# Fitting an antibody to a PrtN family protein

How can an antibody cover a greasy patch while also satisfying the charges and backbone groups around it? This site on a pyocin activator PrtN family protein from Roseobacteraceae poses that problem, with helix, strand and loop all contributing to the surface. The structures and binding effects described here are a prediction model's presumably sensible guesses, and none has been measured.

Target sequence: MQTIFMLMGRYDARVMVPLEAVRQDFFPELSLNLLKTKTDSGEIPLVVTRLGSSQKSGRMVHVKDLADFLDEQVKKARTEARRKAA

Starting antibody Fv: VH: QVHLVQSGAEVKEPGSSVTVSCKASGGRLSEYATSWVRQAPGQGLEWMGGILLLVDLATSAQRFQGRVTFTADESTTTVYMDLSSLRSDDTAVYYCARIRLVLDEDFRIKFDFDSLSWGQGTLVTVSS VL: EIVMTQSPATLSLSSGERATLSCRASRSIDNYLAWYQQKPGQAPRLLIYDASSRATGFSARFAGSGSGTEFTLTISSLQSEDSAIYYCQQYYNLLLLTFGQGTKVEIK

Predicted complex (target, then binder):
């Protein structure tokens, strides 16, 4: 099952998801401000976008970018686990 | 108005694979969902799966998982369905259909049914 | 998976009668339901979308209704050209579409 398939179900077919919703689901240990800082700096390589001119649009994450981020984190963890087991 | 033209009829041996193409006369593939629907002789419509390039997702009905692959070529506005390990009960007319995607104010995907188009169908016959 | 169940399997009526076709969903699909008409040798043709919106090219004799889990297609005065198989389809789950098994409408 593809990660993007699961995320589309999680977020009710939203293509863009508020950063706070992503924070609650995947970064519960970080405050929103800290997550903003870490994504802006590239320390957390999650792509974050602002859409439109509305103040409501805030920081948003495209679900494909979120899926790619999550898949890359799993790949890195698996590579490290194999290294430790060797 | 968009026209979908599918590749021609095929006769295949059991165990082989088939690729059916579906070429659109215009529009970006990323603006549409493309679905594949088949119909065996005398049977109902069966959704096989499809592709939503807006979110880089191909999905299939569970009964076809492991046997069907959907791919796309944006440069030719063509979507492909590959079905492998063919057997006689795969004999059917295969349709592509596409529908434009629009976003509501919460960025939720909706179908624009005014844009719905069907290909002409492709008969695939698997010899017994 | 959202299962769509149509009834009856076959509906045999005389010209001019009112046809009533039912479609049931295994869970609520709000109004995300389409009806298709298919005649032999043809691709399906969109008839109704969003449960009750009629597609271009179909007369007002065709009416869709319902929401949630129960949906109805009504043909108010059945004509010979209405002989076809009718399918409902949910699109509540955009990633896993499903058709009902179809209702054949025929003229006695």
């Amino acid at each position: 099952m593809q990660t993007i398939f699961m995320l589309m179900g999680r977020y009710d077919a939203r293509v863009m998801v508020p950063l706070e919703a992503v924070r609650q689901d995947f970064f519960p240990e970080l405050s929103l401000n800290l997550l903003k800082t870490k994504t802006d700096s590239g320390e957390i390589p999650l792509v974050v976008t602002r859409l439109g001119s509305s103040q409501k649009s805030g920081r948003m994450v495209h679900v494909k970018d979120l899926a790619d981020f999550l898949d890359e984190q799993v790949k890195k963890a698996r590579t490290e686990a194999r290294r430790k087991a060797a | 108005q968009v026209h979908l033209v599918q590749s021609g009829a095929e006769v295949k041996e059991p165990g082989s694979s088939v690729t059916v193409s579906c070429k659109a006369s215009g529009g970006r593939l990323s603006e549409y969902a493309t679905s594949w629907v088949r119909q065996a002789p005398g049977q109902g419509l069966e959704w096989m799966g499809g592709i939503l390039l807006l979110v880089d997702l191909a999905t299939s009905a569970q009964r076809f998982q492991g046997r069907v692959t959907f791919t796309a070529d944006e440069s030719t506005t063509t979507v492909y369905m590959d079905l492998s390990s063919l057997r006689s009960d795969d004999t059917a007319v295969y349709y592509c259909a596409r529908i434009r995607l629009v976003l509501d104010e919460d960025f939720r995907i909706k179908f624009d049914f005014d844009s719905l188009s069907w290909g002409q169908g492709t008969l695939v016959t698997v010899s017994s | 998976e959202i299962v769509m169940t149509q009834s009856p399997a076959t509906l045999s009526l005389s010209s001019g009668e009112r046809a009533t076709l039912s479609c049931r969903a295994s869970r609520s699909i709000d109004n995300y339901l389409a009806w298709y008409q298919q005649k032999p040798g043809q691709a399906p043709r969109l008839l109704i979308y969003d449960a009750s919106s009629r597609a271009t090219g179909f007369s007002a004799r065709f009416a869709g209704s319902g929401s949630g889990t129960e949906f109805t297609l009504t043909i108010s005065s059945l004509q010979s050209e209405d002989s076809a198989i009718y399918y409902c389809q949910q699109y509540y789950n955009l990633l896993l579409l499903t058709f009902g098994q179809g209702t054949k409408v025929e003229i006695k």

Numbering runs sequentially along each chain rather than following an antibody scheme. Antibody residues are marked heavy or light.

The starting design is the first lead. Its CDR-H2 and CDR-L3 loops meet the target helix bearing I4, F5 and M8, while CDR-H3 forms backbone hydrogen bonds with target A13 and V15.

## Trial 1

What do heavy F107Y and light N31S do?

Predicted affinity hardly moves, so the current lead stays. Tyrosine keeps phenylalanine's backbone hydrogen bond to target V15 and its contacts with target M16, L51 and M60. Light 31 remains unengaged. Heavy D56 loses its salt bridge to target K64 at no evident net cost.

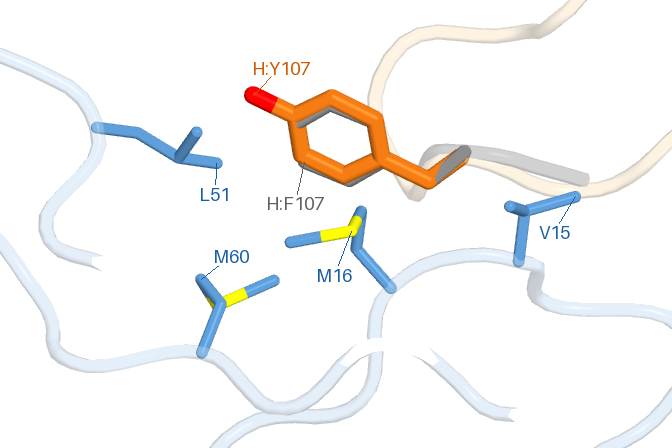
Heavy F107Y near target V15, M16, L51 and M60, with the old side chain gray, the new one orange and target residues blue. Only one of the repeated predictions is pictured each time, with dashes for its possible hydrogen bonds; the description keeps to bonds found in a majority of the models.

## Trial 2

How do heavy A58Q, L103Y and F107V fare?

The variant is far less likely to bind, by the model, and cannot be placed reliably. Valine may be too short to span target M16, L51 and M60, though the larger residues near target Q2 and V15 could also interfere.

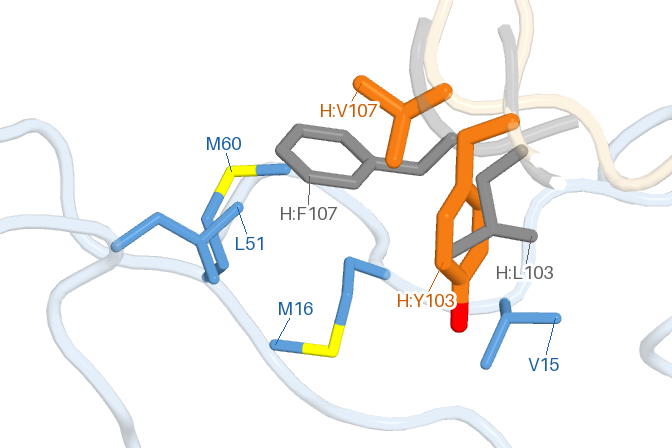
Heavy F107V and L103Y with target V15, M16, L51 and M60.

## Trial 3

What follows from heavy L57F, heavy R108S and light L94Y?

Predicted affinity falls sharply, leaving no dependable structure. Phenylalanine may crowd leucine's place against target Q2, I4 and F5, while serine probably cannot reproduce arginine's hydrogen bond to the target D12 backbone.

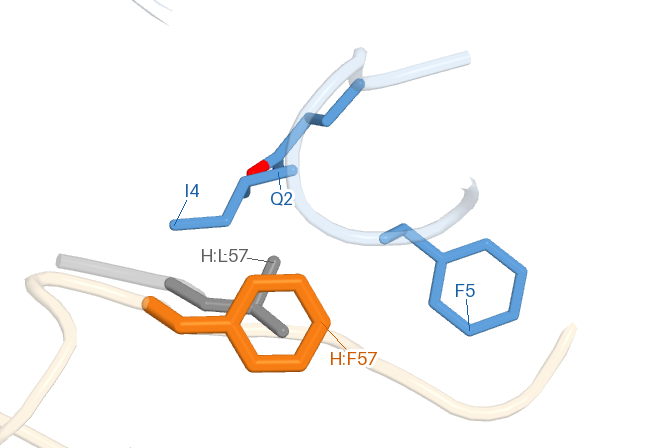
Heavy L57F with target Q2, I4 and F5.

## Trial 4

What happens with heavy V55M and F107E?

This is expected to be a much weaker binder, and its placement is uncertain. Glutamate would bring charge to the hydrophobic patch of target M16, L51 and M60. Methionine may also be too long for valine's place against target I4 and M8.

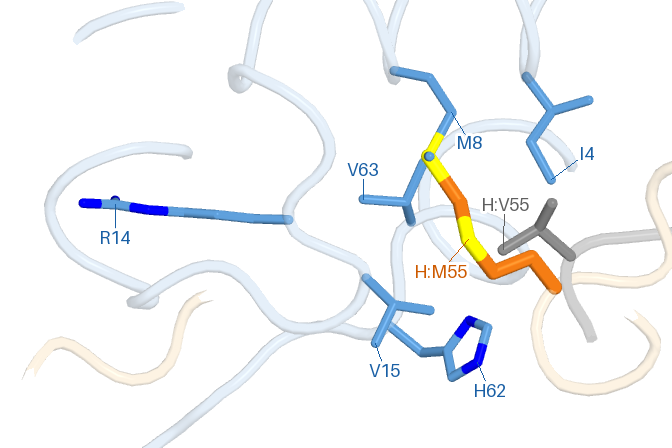
Heavy V55M with target I4, M8, V15 and V63.

## Trial 5

What about heavy L101I, heavy F107G and light L95I?

Binding becomes far less likely, by the model, with no trustworthy complex. Glycine removes the ring covering target M16, L51 and M60, a plausible cause. Light 95 also changes shape beside target F5 and M8, whereas heavy L101 has no consistent contact to lose.

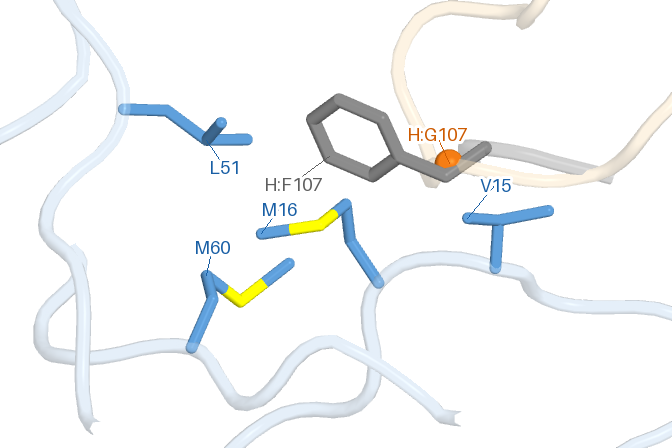
Heavy F107G with target V15, M16, L51 and M60.

## Trial 6

How do heavy A58H and I109F affect the design?

Predicted affinity falls steeply, and the binding geometry is unresolved. Both original residues make hydrogen bonds through their backbones, to target Q2 and A13 respectively. Added rings may prevent the close approach those bonds need.

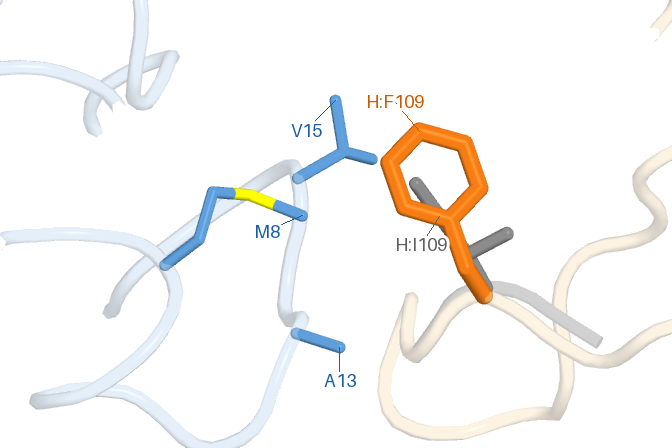
Heavy I109F with target M8, A13 and V15.

## Trial 7

What comes of heavy V55Y and T59F?

A much weaker binder is expected, with no reliable placement. The compact original residues lie against target I4, M8 and F5, so aromatic rings may not fit along this helix.

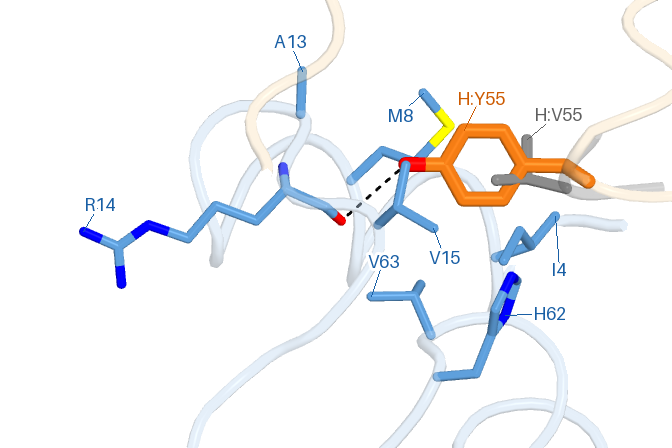
Heavy V55Y with target I4, M8, V15 and V63.

## Trial 8

Where do heavy D56L, F107W and R108H take the design?

By the model, it is far less likely to bind, and no clear arrangement emerges. Leucine cannot form aspartate's salt bridge with target K64, histidine lacks arginine's reach toward target D12, and tryptophan may be oversized. Their effects cannot be separated.

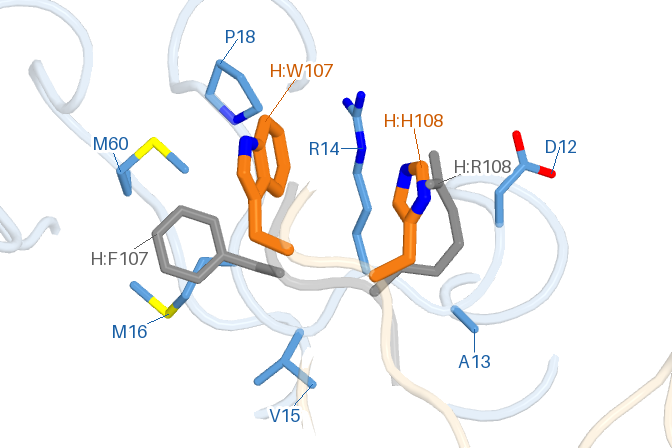
Heavy F107W and R108H laid onto the earlier design's pose, with target D12, A13, R14, V15, M16 and M60.

## Trial 9

What do heavy L57A, heavy I109V and light L95I change?

Predicted affinity falls. Heavy 57 loses target Q2 and I4, and light 95 loses target M8, though both keep target F5. Heavy 109 retains its backbone bond but no longer rests against target V15. A new contact between heavy L52 and target M8 apparently cannot offset the thinner packing.

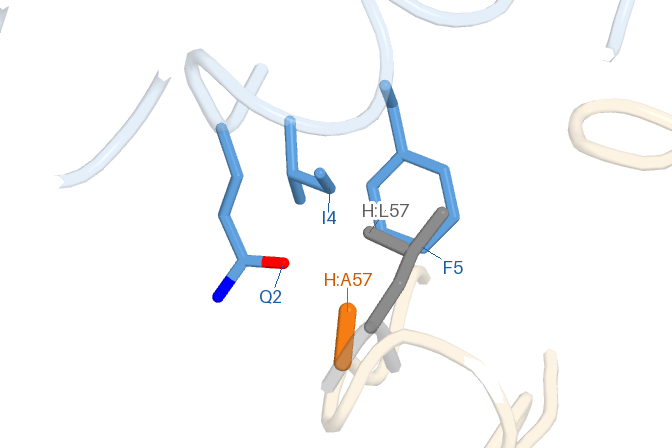
Heavy L57A with target Q2, I4 and F5.

## Trial 10

How do heavy V55F and L57S turn out?

The variant is expected to be a far weaker binder, without a credible pose. Phenylalanine may overfill valine's space by target I4 and M8, while serine removes the hydrophobic surface that meets target I4 and F5.

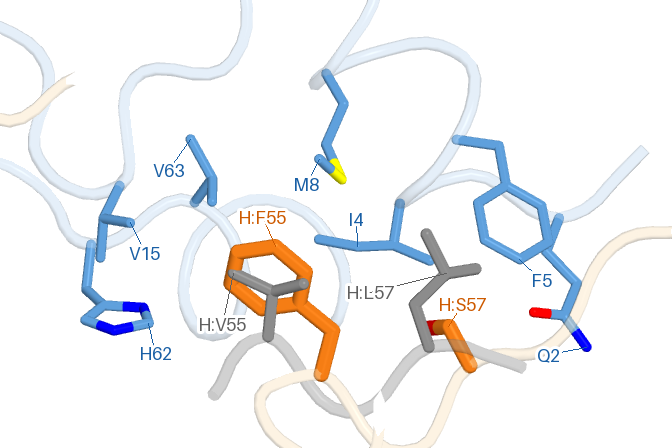
Heavy V55F and L57S with target Q2, I4, F5 and M8.

## Trial 11

What is the effect of heavy L54N, heavy V55I and light L94G?

Predicted affinity falls a long way. Heavy 55 trades target I4 and M8 for V15, and the other mutated positions lose their faint contacts. Heavy D56 and L57 also let go of target K64 and F5, respectively, suggesting that CDR-H2 sits differently.

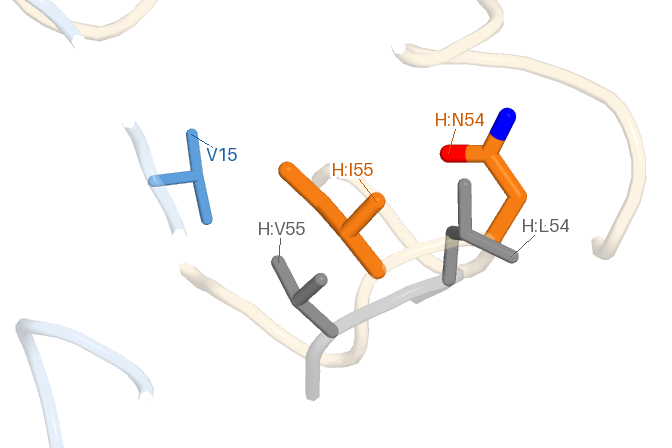
Heavy V55I and L54N with target V15, the old binder laid onto the new pose.

## Trial 12

What results from heavy L54I, F107Y and S115E?

This is expected to be a stronger binder, and it becomes the current lead with all three mutations. Heavy V55 gains contact with target V63, but the mutated positions explain little. Heavy 54 still grazes target V15 and H62, heavy 107 keeps its partners, and heavy 115 remains unengaged. Given trial 1, tyrosine cannot simply take the credit.

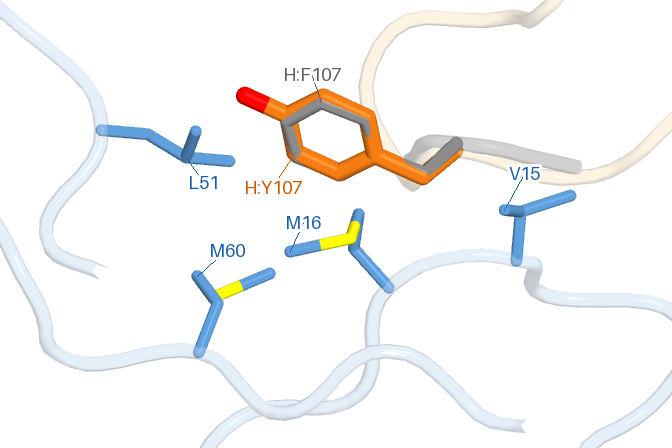
Heavy F107Y with target V15, M16, L51 and M60.

## Trial 13

How does the current lead respond to heavy A58R and Y107K?

It becomes much less likely to bind, by the model. Both backbone hydrogen bonds survive, but lysine keeps target M16 while losing L51 and M60, suggesting that a slender, charged chain poorly replaces the ring. Heavy V55 also loses target V15, and heavy R108 loses the salt bridge it makes to target D12 in the current lead.

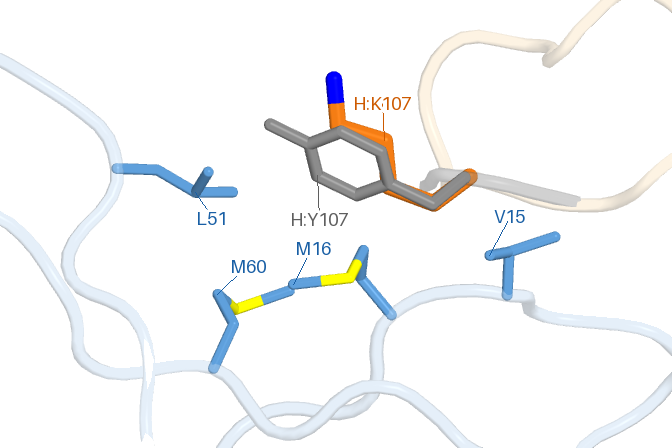
Heavy Y107K with target V15, M16, L51 and M60.

## Trial 14

What do heavy Y107L and light L94G bring?

Predicted affinity falls sharply. Leucine keeps the backbone bond and target M16 but misses L51 and M60, so hydrophobicity alone seems insufficient. Glycine's loss of a slight touch on target A13 may contribute, as may the broken salt bridge between heavy R108 and target D12.

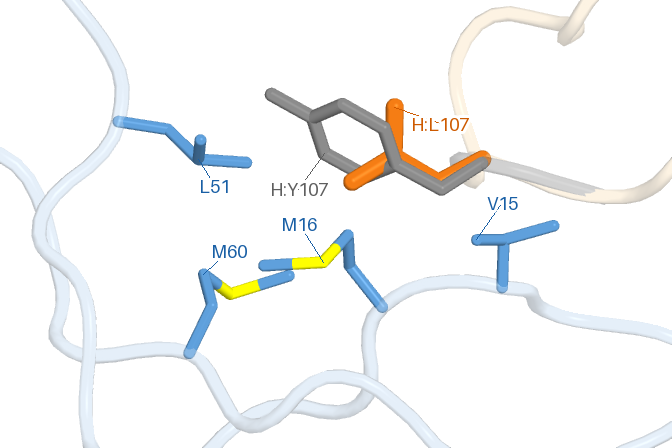
Heavy Y107L with target V15, M16, L51 and M60.

## Trial 15

What happens with heavy D56N, T59P and D106S?

A far weaker binder is expected. Neutral asparagine loses the salt bridge and only brushes target K64. Proline gives up threonine's contact with target F5 and may distort the backbone, since heavy A58 loses its hydrogen bond to target Q2. Heavy V55 and light L96 lose target V15 and F5, respectively, while heavy 106 stays marginal.

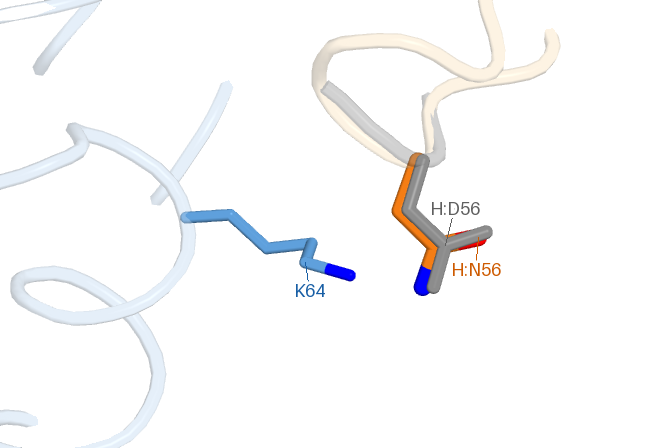
Heavy D56N with target K64.

## Trial 16

How do heavy L101I and light L94I fare?

Predicted affinity rises, and both mutations join the current lead. Light I94 sits against target A13, which leucine only skims, while heavy 101 has no consistent contact either way. Branching nearer the backbone may suit the small alanine, although neither mutation is tested alone.

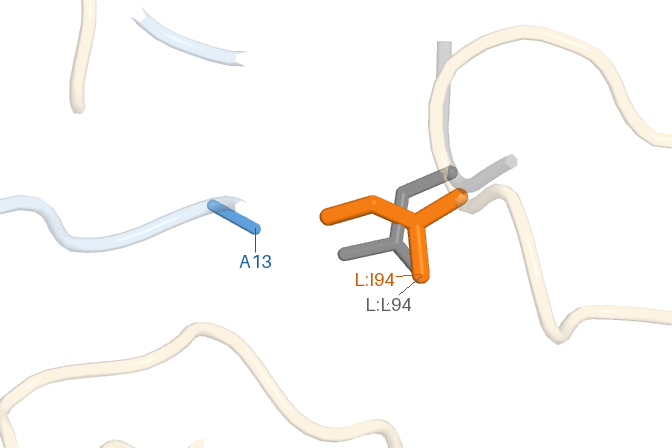
Light L94I with target A13.

## Trial 17

What follows from heavy I54N, L57S and L103F?

The design is much less likely to bind, by the model. Asparagine largely withdraws from target V15, and serine gives up leucine's packing against target I4 and F5. Polar residues appear ill suited to these greasy partners. Heavy 103 keeps target V15, but heavy V55 loses target M8 and light I94 loses target A13.

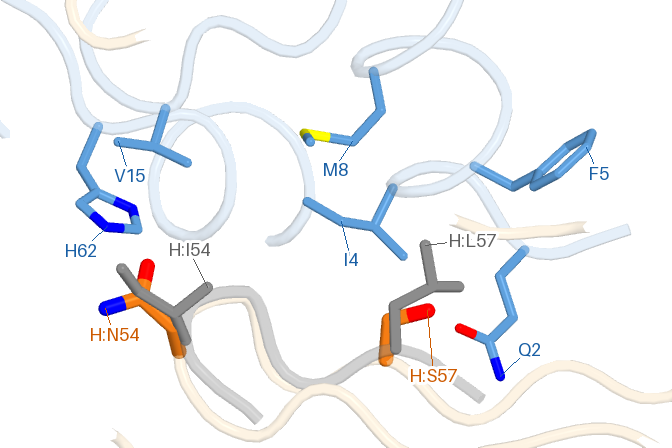
Heavy L57S and I54N with target Q2, I4, F5, M8, V15 and H62.

## Trial 18

What comes of heavy D56E, light Y91D and light L96I?

The variant is expected to be a stronger binder, and all three mutations are kept. Light I96 engages target F5, which leucine does not consistently reach in the preceding lead, and this may explain the gain. Glutamate lies against target K64 just as aspartate does in that lead, without a salt bridge. Light 91 remains unengaged.

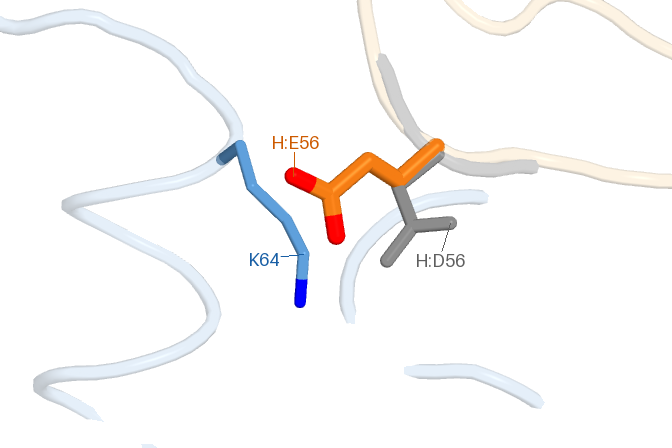
Heavy D56E with target K64.

## The resulting design

The best design overall comes from trial 18 and is expected to be a far stronger binder than the start. It carries heavy L54I, D56E, L101I, F107Y and S115E, with light Y91D, L94I and L96I.

Final sequence: VH: QVHLVQSGAEVKEPGSSVTVSCKASGGRLSEYATSWVRQAPGQGLEWMGGILLIVELATSAQRFQGRVTFTADESTTTVYMDLSSLRSDDTAVYYCARIRIVLDEDYRIKFDFDELSWGQGTLVTVSS VL: EIVMTQSPATLSLSSGERATLSCRASRSIDNYLAWYQQKPGQAPRLLIYDASSRATGFSARFAGSGSGTEFTLTISSLQSEDSAIYYCQQDYNILILTFGQGTKVEIK

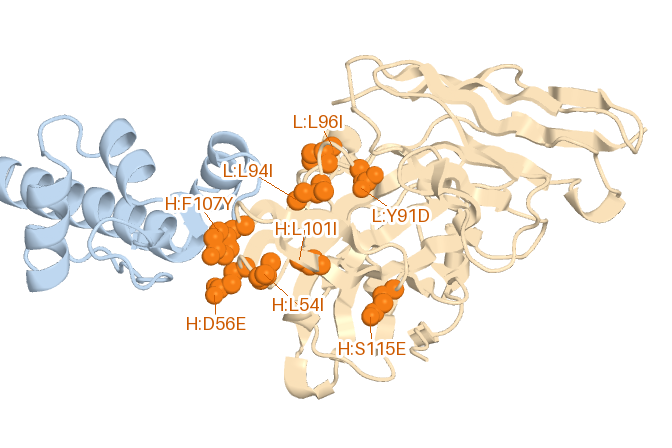
The final complex, with the target pale blue, the binder pale orange and side chains that differ from the start as orange spheres.

## What this target wants

Because mutations always come in groups here, each positional preference is an inference.

In CDR-H3, the predictions favor phenylalanine or tyrosine at heavy 107, spanning target M16, L51 and M60. Backbone hydrogen bonds from heavy 107 and I109 align the loop with target V15 and A13, while heavy R108 pairs with target D12.

Around target I4, F5 and M8, they favor closely fitted, mostly aliphatic side chains: heavy V55, L57 and T59, with light L95 and I96. At the edges, they favor small heavy A58 beside target Q2, light I94 against target A13, and an acidic heavy 56 near target K64, though a salt bridge there seems dispensable.

The predictions disfavor designs with nonaromatic residues or tryptophan at heavy 107, larger residues at heavy 55 or 58, polar residues at heavy 54 or 57, proline at heavy 59, or aromatic rings at heavy 57, 59 or 109.